Antibody replacements against a putative quinol monooxygenase

An arginine on a helix of the target, a putative quinol monooxygenase from Sphingomonas, meets both chains of the starting antibody Fv. All structures and outcomes here are computed predictions, not measurements.

Target: MPVKIVAFLTPKPGREADLDTAVRAAVAGARTEPGNLRYDAWREKDGVRIVIDELYVDHDAVEAHRNAAHYIAFRGAAGDLLAGPPEVTVVEEIDVVA

Starting antibody: VH: EVQLQESGPSLVKPSQTLSLTCSVTGDSIRYGDWSWIRKFPGNKLEYMGYIEYLGFAYYHPSLKSRISITRDTSKNQHYLQLSSVTTEDTATYYCANPQGDYWGEGTLVTVSA VL: DIVLTQSPATLSVTPGDSVSLSCRASQSDNIVVHWYQQKSHESPRLLIKYASELQSGIPSRFSGSGSGTDFTLSINSVETEDFGMYFCQQLSYSSSTFGGGTKLEIK

Structure prediction before any mutation:
Amino acid sequence: MPVKIVAFLTPKPGREADLDTAVRAAVAGARTEPGNLRYDAWREKDGVRIVIDELYVDHDAVEAHRNAAHYIAFRGAAGDLLAGPPEVTVVEEIDVVA
Amino acid sequence: EVQLQESGPSLVKPSQTLSLTCSVTGDSIRYGDWSWIRKFPGNKLEYMGYIEYLGFAYYHPSLKSRISITRDTSKNQHYLQLSSVTTEDTATYYCANPQGDYWGEGTLVTVSA
Amino acid sequence: DIVLTQSPATLSVTPGDSVSLSCRASQSDNIVVHWYQQKSHESPRLLIKYASELQSGIPSRFSGSGSGTDFTLSINSVETEDFGMYFCQQLSYSSSTFGGGTKLEIK
Repeated sequence: MPVKIVAFLTPKPGREADLDTAVRAAVAGARTEPGNLRYDAWREKDGVRIVIDELYVDHDAVEAHRNAAHYIAFRGAAGDLLAGPPEVTVVEEIDVVA
Repeated sequence: EVQLQESGPSLVKPSQTLSLTCSVTGDSIRYGDWSWIRKFPGNKLEYMGYIEYLGFAYYHPSLKSRISITRDTSKNQHYLQLSSVTTEDTATYYCANPQGDYWGEGTLVTVSA
Repeated sequence: DIVLTQSPATLSVTPGDSVSLSCRASQSDNIVVHWYQQKSHESPRLLIKYASELQSGIPSRFSGSGSGTDFTLSINSVETEDFGMYFCQQLSYSSSTFGGGTKLEIK
């Protein structure tokens, strides 16, 4: 079963541009993963949060993502960039473009 | 709806290990992060630490030598162990998610000879 | 470690009064606090995330503001159900701290 994840990343004030750079690198890395179907980054329109739209073929693909070198690098940077852990929601399909 | 419930002993003797369980219903813990907080007599809160969904744990520096937070995704539970307790560890213990959206009801643990 | 200092320790008011609760951080390179209410024998209730984001189900008389080291929780026209403890919390990716709390009590 595919796994759909939406994550909200809140930058520390003044670190917004640095978070953008780190997120772009994480996006590039995620898209090389065989089990990743989508990894897109969006900016909250009237705020500073970055929204990550993730889709994986299954749970094993999510685990592979979280063990990938590019994700580990992103985690290493996160303490200096984020105002707390990402807010993560796992969601189910209602109606999506295939 | 996500619900959290702490369970474990209400009385623990000094030098023993305090062990608590947080049972989660209404959602899987597999993709979530889960924290432990305690409230001392006198209404002081201490963030003890959290376990992220891949099993890596992060602890308050003052507790790092005595604390362990673990989980079992098959039981949908996460756990707190605090070793070498003293009477200063008497508190109400809560499980919650790190952002504070969901809290258990809390469980009072008294450390007394 | 960041220390959060809440003031005053106790605030005595009459229902209908408007109040402000202070939370000050020991370091300026942090950022935002969450605010909680805790009544006797209840778990903490999240009111405000990230200094100013009012949470769903929280009355609009609550608001949060501030940046840098100085953060404020405001209650416009205190109601009888608002009496209790209020805590601020700072989060980082790997840790968190709470302020010492402010008790809001009836005068």

Numbering is sequential along each chain. Antibody residues are marked heavy or light; unmarked residues are the target's. Each variant is compared with its parent, the best design so far, and only improvements are carried forward.

Heavy Phe56Gly removes a ring touching Arg75, and light Tyr93Asp removes one spanning Arg75, Leu82 and Pro85. Is this variant an improvement?

Result: No, predicted binding steps backward. Its pose is uncertain, but losing aromatic cover may be the cost.

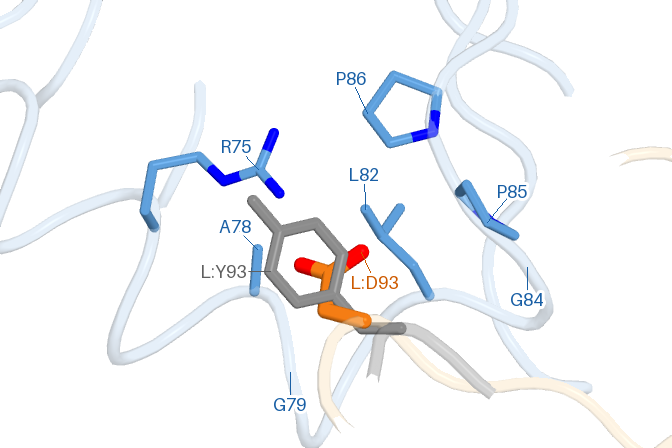
Light Tyr93Asp, old side chain gray and new orange, near target Arg75, Leu82 and Pro85 in blue. The close-ups each come from a single predicted structure, whose polar contacts are dashed; a bond that most other predictions lack is treated as absent in the text.

Heavy Tyr31 touches Val3, His59, Val62 and Val90, heavy Tyr53 grazes Arg66, and light Tyr50 hydrogen-bonds to Glu87. What do heavy Tyr31Pro, heavy Tyr53His and light Tyr50Asp do to affinity?

Result: They sharply lower predicted affinity, leaving no reliable pose. Proline may uncover the valines, and aspartate may repel Glu87.

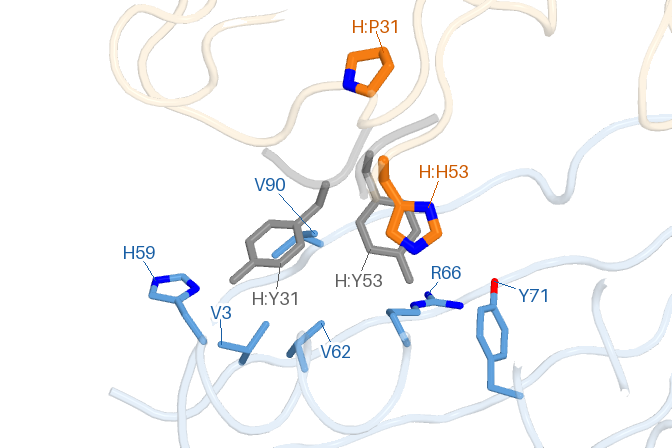
Heavy Tyr31Pro and Tyr53His, overlaid on the parent's pose, near His59, Val62 and Arg66.

Heavy Tyr53Phe and light Glu53Ser replace residues that brush Tyr71 and Arg49, respectively. Would ordering them mean weaker binding?

Result: No, they are predicted to be essentially neutral. Phenylalanine settles against Arg66, Tyr71 and Arg75 while serine loses touch, perhaps an even trade.

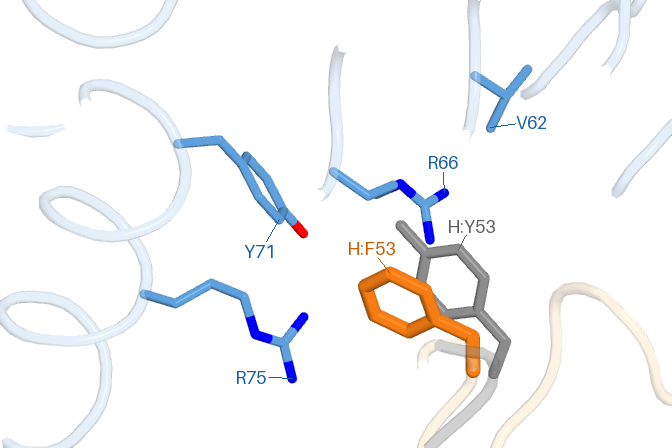
Heavy Tyr53Phe near Arg66, Tyr71 and Arg75.

Light Tyr50 meets Thr10 and Glu87, while light Glu53 skims Arg49. Do light Tyr50Asn and Glu53Gln improve on the parent?

Result: No, they are a large predicted step backward, with no dependable pose. Asparagine is probably too short to span Thr10 and Glu87.

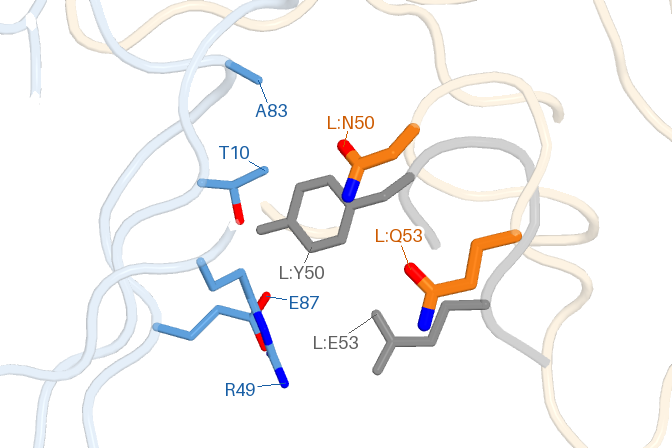
Light Tyr50Asn and Glu53Gln near Thr10, Arg49 and Glu87.

Light Lys49Leu replaces a framework residue salt-bridged to Glu87, and light Ser92Leu one grazing Gly84 and Pro85. What happens to affinity?

Result: Computed affinity falls steeply. The pose is unresolved, but leucine cannot balance Glu87's charge, a plausible cause.

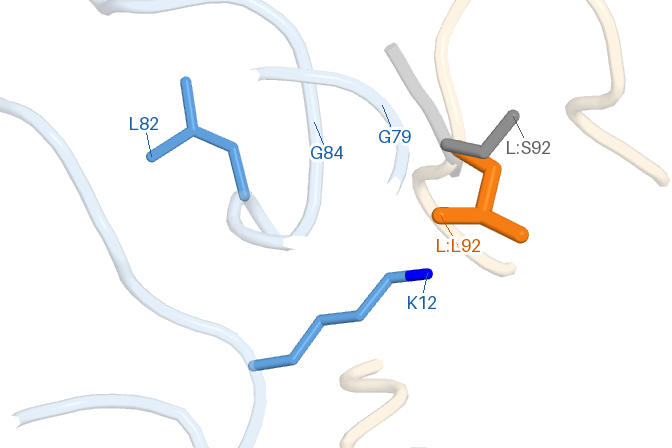
Light Ser92Leu, overlaid on the parent's pose, near Leu82 and Gly84.

Heavy Tyr53 brushes Arg66 and Tyr71, heavy Phe56 rests against Arg75, and light Ser94 has no lasting contact. Do heavy Tyr53His, heavy Phe56Asp and light Ser94Tyr hurt binding?

Result: No, they are predicted to help, and this variant becomes the parent. Histidine meets Val88, aspartate forms salt bridges with Arg66 and Arg75, and tyrosine covers Gly79. An acid in CDR-H2 likely suits the paired arginines, though no replacement earns the credit alone.

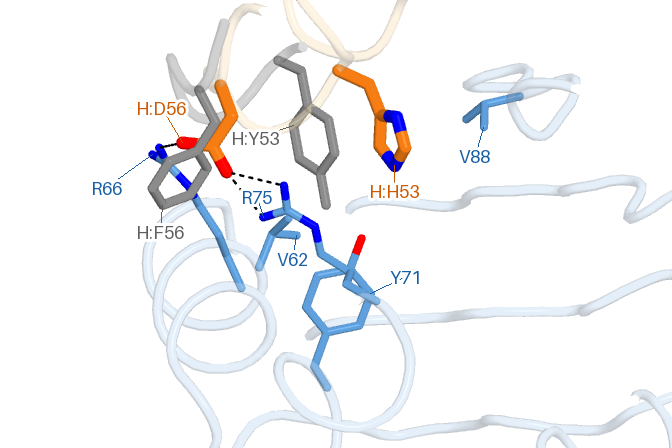
Heavy Tyr53His and Phe56Asp near Arg66, Arg75 and Val88.

Heavy Leu54 lies against Arg66 and Tyr71, and light Tyr93 against Ala78, Gly79, Leu82, Pro85 and Pro86. Is heavy Leu54Asp with light Tyr93Thr an improvement?

Result: No, modelled binding is far worse, and no clear pose emerges. Small polar side chains probably cover these largely nonpolar surfaces poorly.

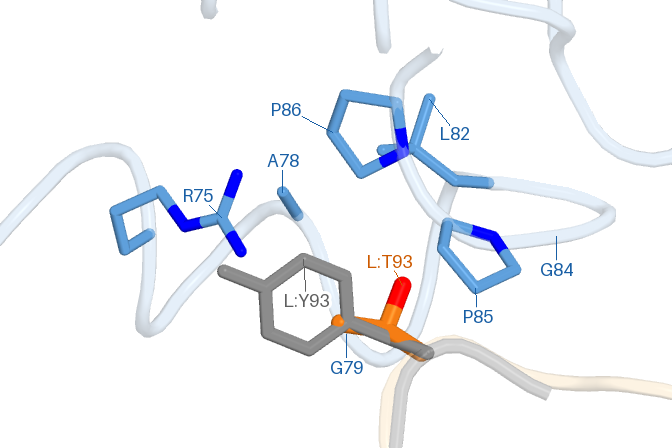
Light Tyr93Thr near Ala78, Leu82 and Pro85.

Heavy His53 touches Val88, and light Leu91 skirts the loop from Ala83 to Pro85. What do heavy His53Tyr and light Leu91Glu do to affinity?

Result: They greatly lower predicted affinity, with no trustworthy pose. The starting design accommodates that tyrosine, so suspicion falls on placing a charge beside a nonpolar loop.

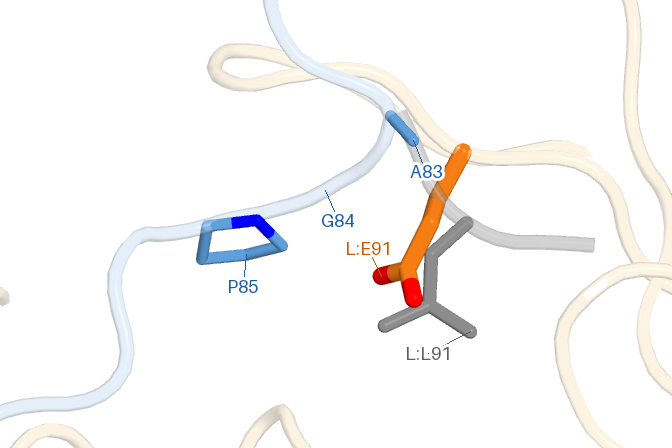
Light Leu91Glu near Ala83, Gly84 and Pro85.

Heavy Tyr31 hydrogen-bonds to His59 amid the valines; light Asn30 touches Lys12 and bonds to Pro13's backbone. Would heavy Tyr31Trp with light Asn30Tyr hurt binding?

Result: Yes, predicted binding suffers. Tryptophan keeps the same neighbours and the new tyrosine meets Pro13, Gly14 and Arg15, but both hydrogen bonds disappear, which may explain the decline.

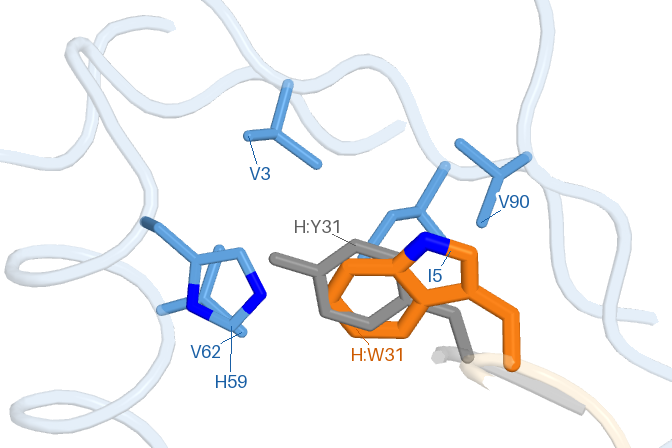
Heavy Tyr31Trp near Val3, His59 and Val90.

Heavy Ile29Val changes a residue without stable target contact, and light Asn30Ser one touching Lys12 and Pro13. Is this variant better?

Result: No, it is predicted to be on par. Serine preserves asparagine's contacts, apparently an adequate substitute. Elsewhere, heavy Tyr31 leaves Ile5 and heavy Tyr58 loses its bond to Arg75.

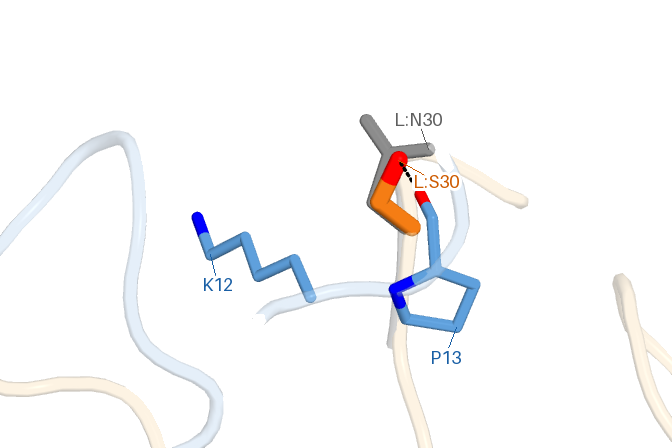
Light Asn30Ser near Lys12 and Pro13.

Heavy Tyr31 occupies the valine patch by His59, and light Tyr50 hydrogen-bonds to Thr10 and Glu87. How do heavy Tyr31Arg and light Tyr50His affect affinity?

Result: Expected affinity drops sharply, and the pose is unclear. Arginine may suit the valines poorly, and histidine may fall short of tyrosine's partners.

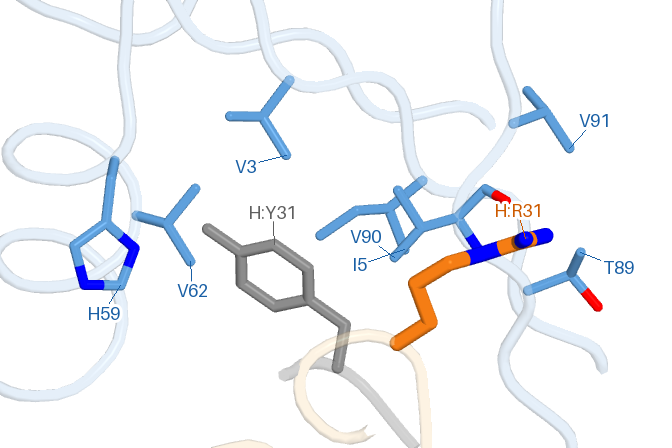
Heavy Tyr31Arg, overlaid on the parent's pose, near Val3, His59 and Val90.

In CDR-L3, light Leu91Ile alters a residue grazing Gly84, and light Tyr93Ser one covering Leu82, Pro85 and Pro86. Does the pair harm binding?

Result: Yes, predicted binding suffers badly, with no settled pose. Loss of the ring is a likely cause, as with the earlier light Tyr93 replacements, although isoleucine's branching could contribute.

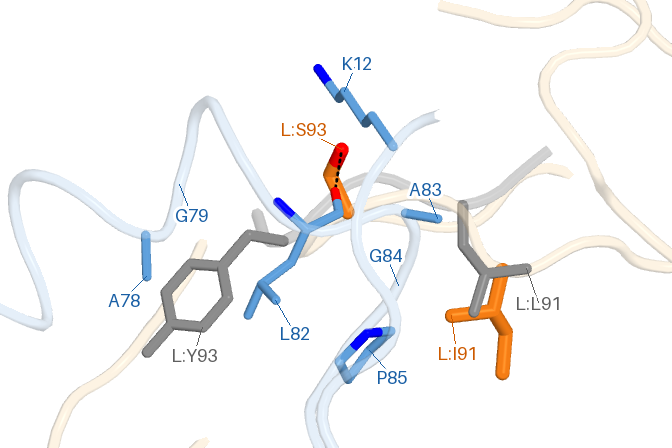
Light Tyr93Ser and Leu91Ile near Leu82, Gly84 and Pro85.

Heavy Glu52 pairs with Arg75, heavy Leu54 meets Arg66 and Tyr71, and light Tyr50 bonds to Thr10 and Glu87. Are heavy Glu52Gln, heavy Leu54Trp and light Tyr50Leu an improvement?

Result: No, they are a predicted step backward. Glutamine disengages, tryptophan meets Tyr71 and Arg75, and leucine touches Thr10 and Arg49 without hydrogen bonds. Heavy Asp56 loses Arg66, heavy Tyr58 loses Arg75, and light Glu53 nears the like-charged Glu44. The thinner polar network probably matters.

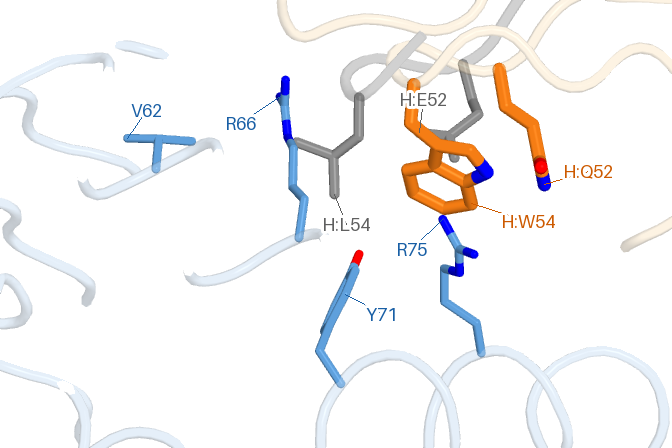
Heavy Leu54Trp and Glu52Gln near Arg66, Tyr71 and Arg75.

Heavy Leu54 has a backbone hydrogen bond with Arg66, while heavy Gln99 bonds to Pro85's backbone and touches Glu87. What do heavy Leu54Tyr and Gln99His do to affinity?

Result: They raise predicted affinity, giving a new parent. Tyrosine hydrogen-bonds to Tyr71, and histidine keeps glutamine's contacts while nestling against Gly84 and Pro85. These gains seemingly outweigh losing Arg66's backbone-mediated bond and its salt bridge to heavy Asp56.

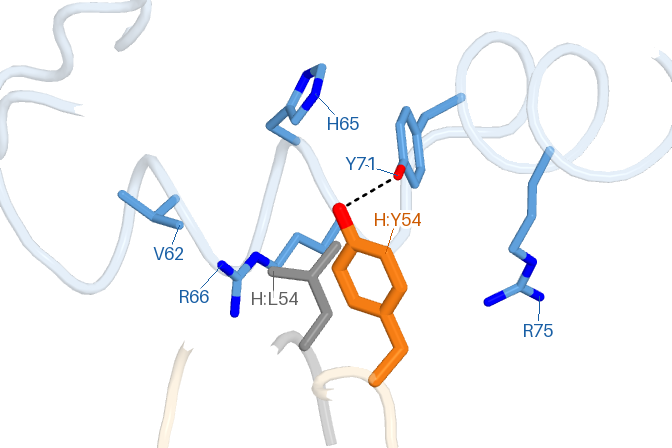
Heavy Leu54Tyr near Arg66 and Tyr71.

Heavy Tyr31 covers His59 and the valines, heavy Asp33 skims Pro85 and Pro86, and light Val32 touches Pro13. Do heavy Tyr31Asp, heavy Asp33Gln and light Val32Phe hurt binding?

Result: No, the prediction is essentially neutral. The new aspartate only grazes Val88, but glutamine bonds to Pro86's backbone, phenylalanine adds Ala83, and heavy Tyr54 gains target Glu54 and Val62. These contacts may offset the vacated patch.

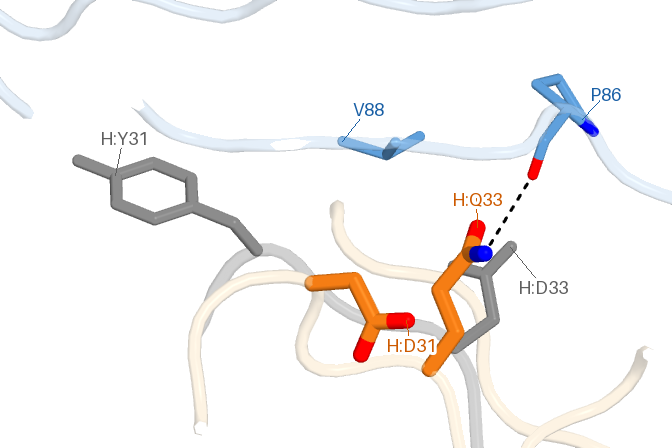
Heavy Tyr31Asp and Asp33Gln near Pro86 and Val88, with the parent overlaid on the variant's pose.

Heavy Asp33Gln lengthens a residue just reaching Pro85 and Pro86, and heavy Tyr54Leu removes the ring bonded to Tyr71. Is this variant an improvement?

Result: Yes, predicted binding improves, and it becomes the parent. Glutamine hydrogen-bonds to Pro86's backbone, heavy Leu54 and Asp56 regain their bonds with Arg66, and light Tyr94 bonds to Arg75's backbone. Longer reach and restored pairing may both help.

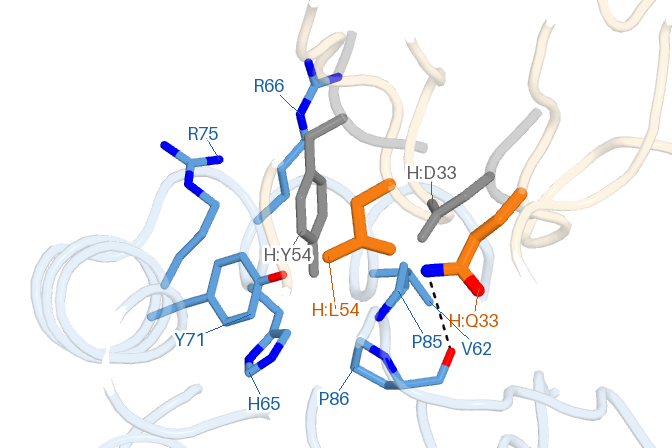
Heavy Tyr54Leu and Asp33Gln near Arg66, Tyr71 and Pro86.

Light Val32 touches Pro13, while light Ser96 makes no persistent contact. What do light Val32Phe and Ser96Gly do to affinity?

Result: They leave computed affinity about unchanged. Phenylalanine adds Thr10 and Ala83; the contacts do not explain why no benefit follows.

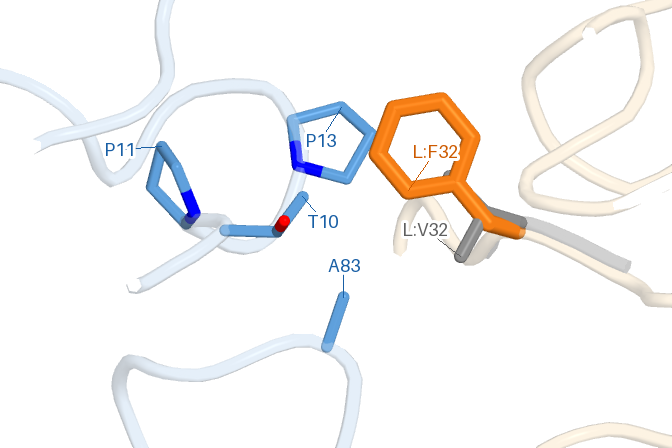
Light Val32Phe near Thr10, Pro13 and Ala83.

Light Ile31 brushes Pro13, and light Val32 sits against it. Would ordering light Ile31Arg with Val32Phe cost binding?

Result: Yes, predicted binding suffers greatly. Arginine approaches Lys12, phenylalanine touches only Pro13, and light Tyr94 loses its bond to Arg75. Since this phenylalanine also appears in neutral variants, repulsion between the positive charges is the likelier cause.

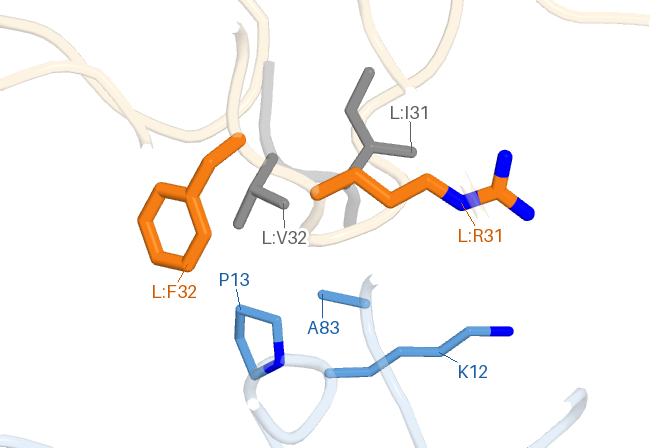
Light Val32Phe and Ile31Arg near Lys12, Pro13 and Ala83.

The best design carries heavy Asp33Gln, Tyr53His, Phe56Asp and Gln99His, plus light Ser94Tyr, and is predicted to bind far better than the start.

Final antibody: VH: EVQLQESGPSLVKPSQTLSLTCSVTGDSIRYGQWSWIRKFPGNKLEYMGYIEHLGDAYYHPSLKSRISITRDTSKNQHYLQLSSVTTEDTATYYCANPHGDYWGEGTLVTVSA VL: DIVLTQSPATLSVTPGDSVSLSCRASQSDNIVVHWYQQKSHESPRLLIKYASELQSGIPSRFSGSGSGTDFTLSINSVETEDFGMYFCQQLSYYSSTFGGGTKLEIK

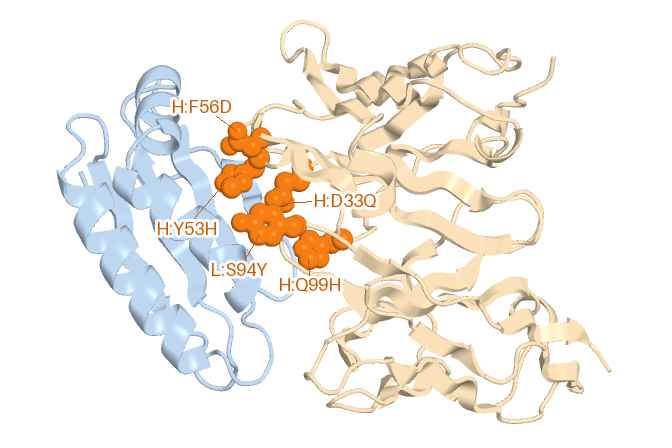
The final complex, target pale blue and antibody pale orange, with changed side chains as orange spheres.

What does this target want from a binder? Replacements come in groups, so individual preferences are inferred. At the helices, the predictions favor an acid, heavy Asp56, between Arg66 and Arg75, supported by nonpolar heavy Leu54 and aromatic light Tyr94. From Gly84 to Val88, they favor side chains that hydrogen-bond to backbone, heavy Gln33 and His99, with heavy His53 alongside.

They also favor keeping light Tyr93's ring over Leu82 and the prolines, and light Lys49's charge and light Tyr50's hydroxyl at Glu87. Heavy Tyr31 suits His59 and the valines, though aspartate is tolerated there when other contacts grow. The predictions argue against shrinking light Tyr50 or Tyr93, putting an acid at light position 91, or bringing positive charge near Lys12.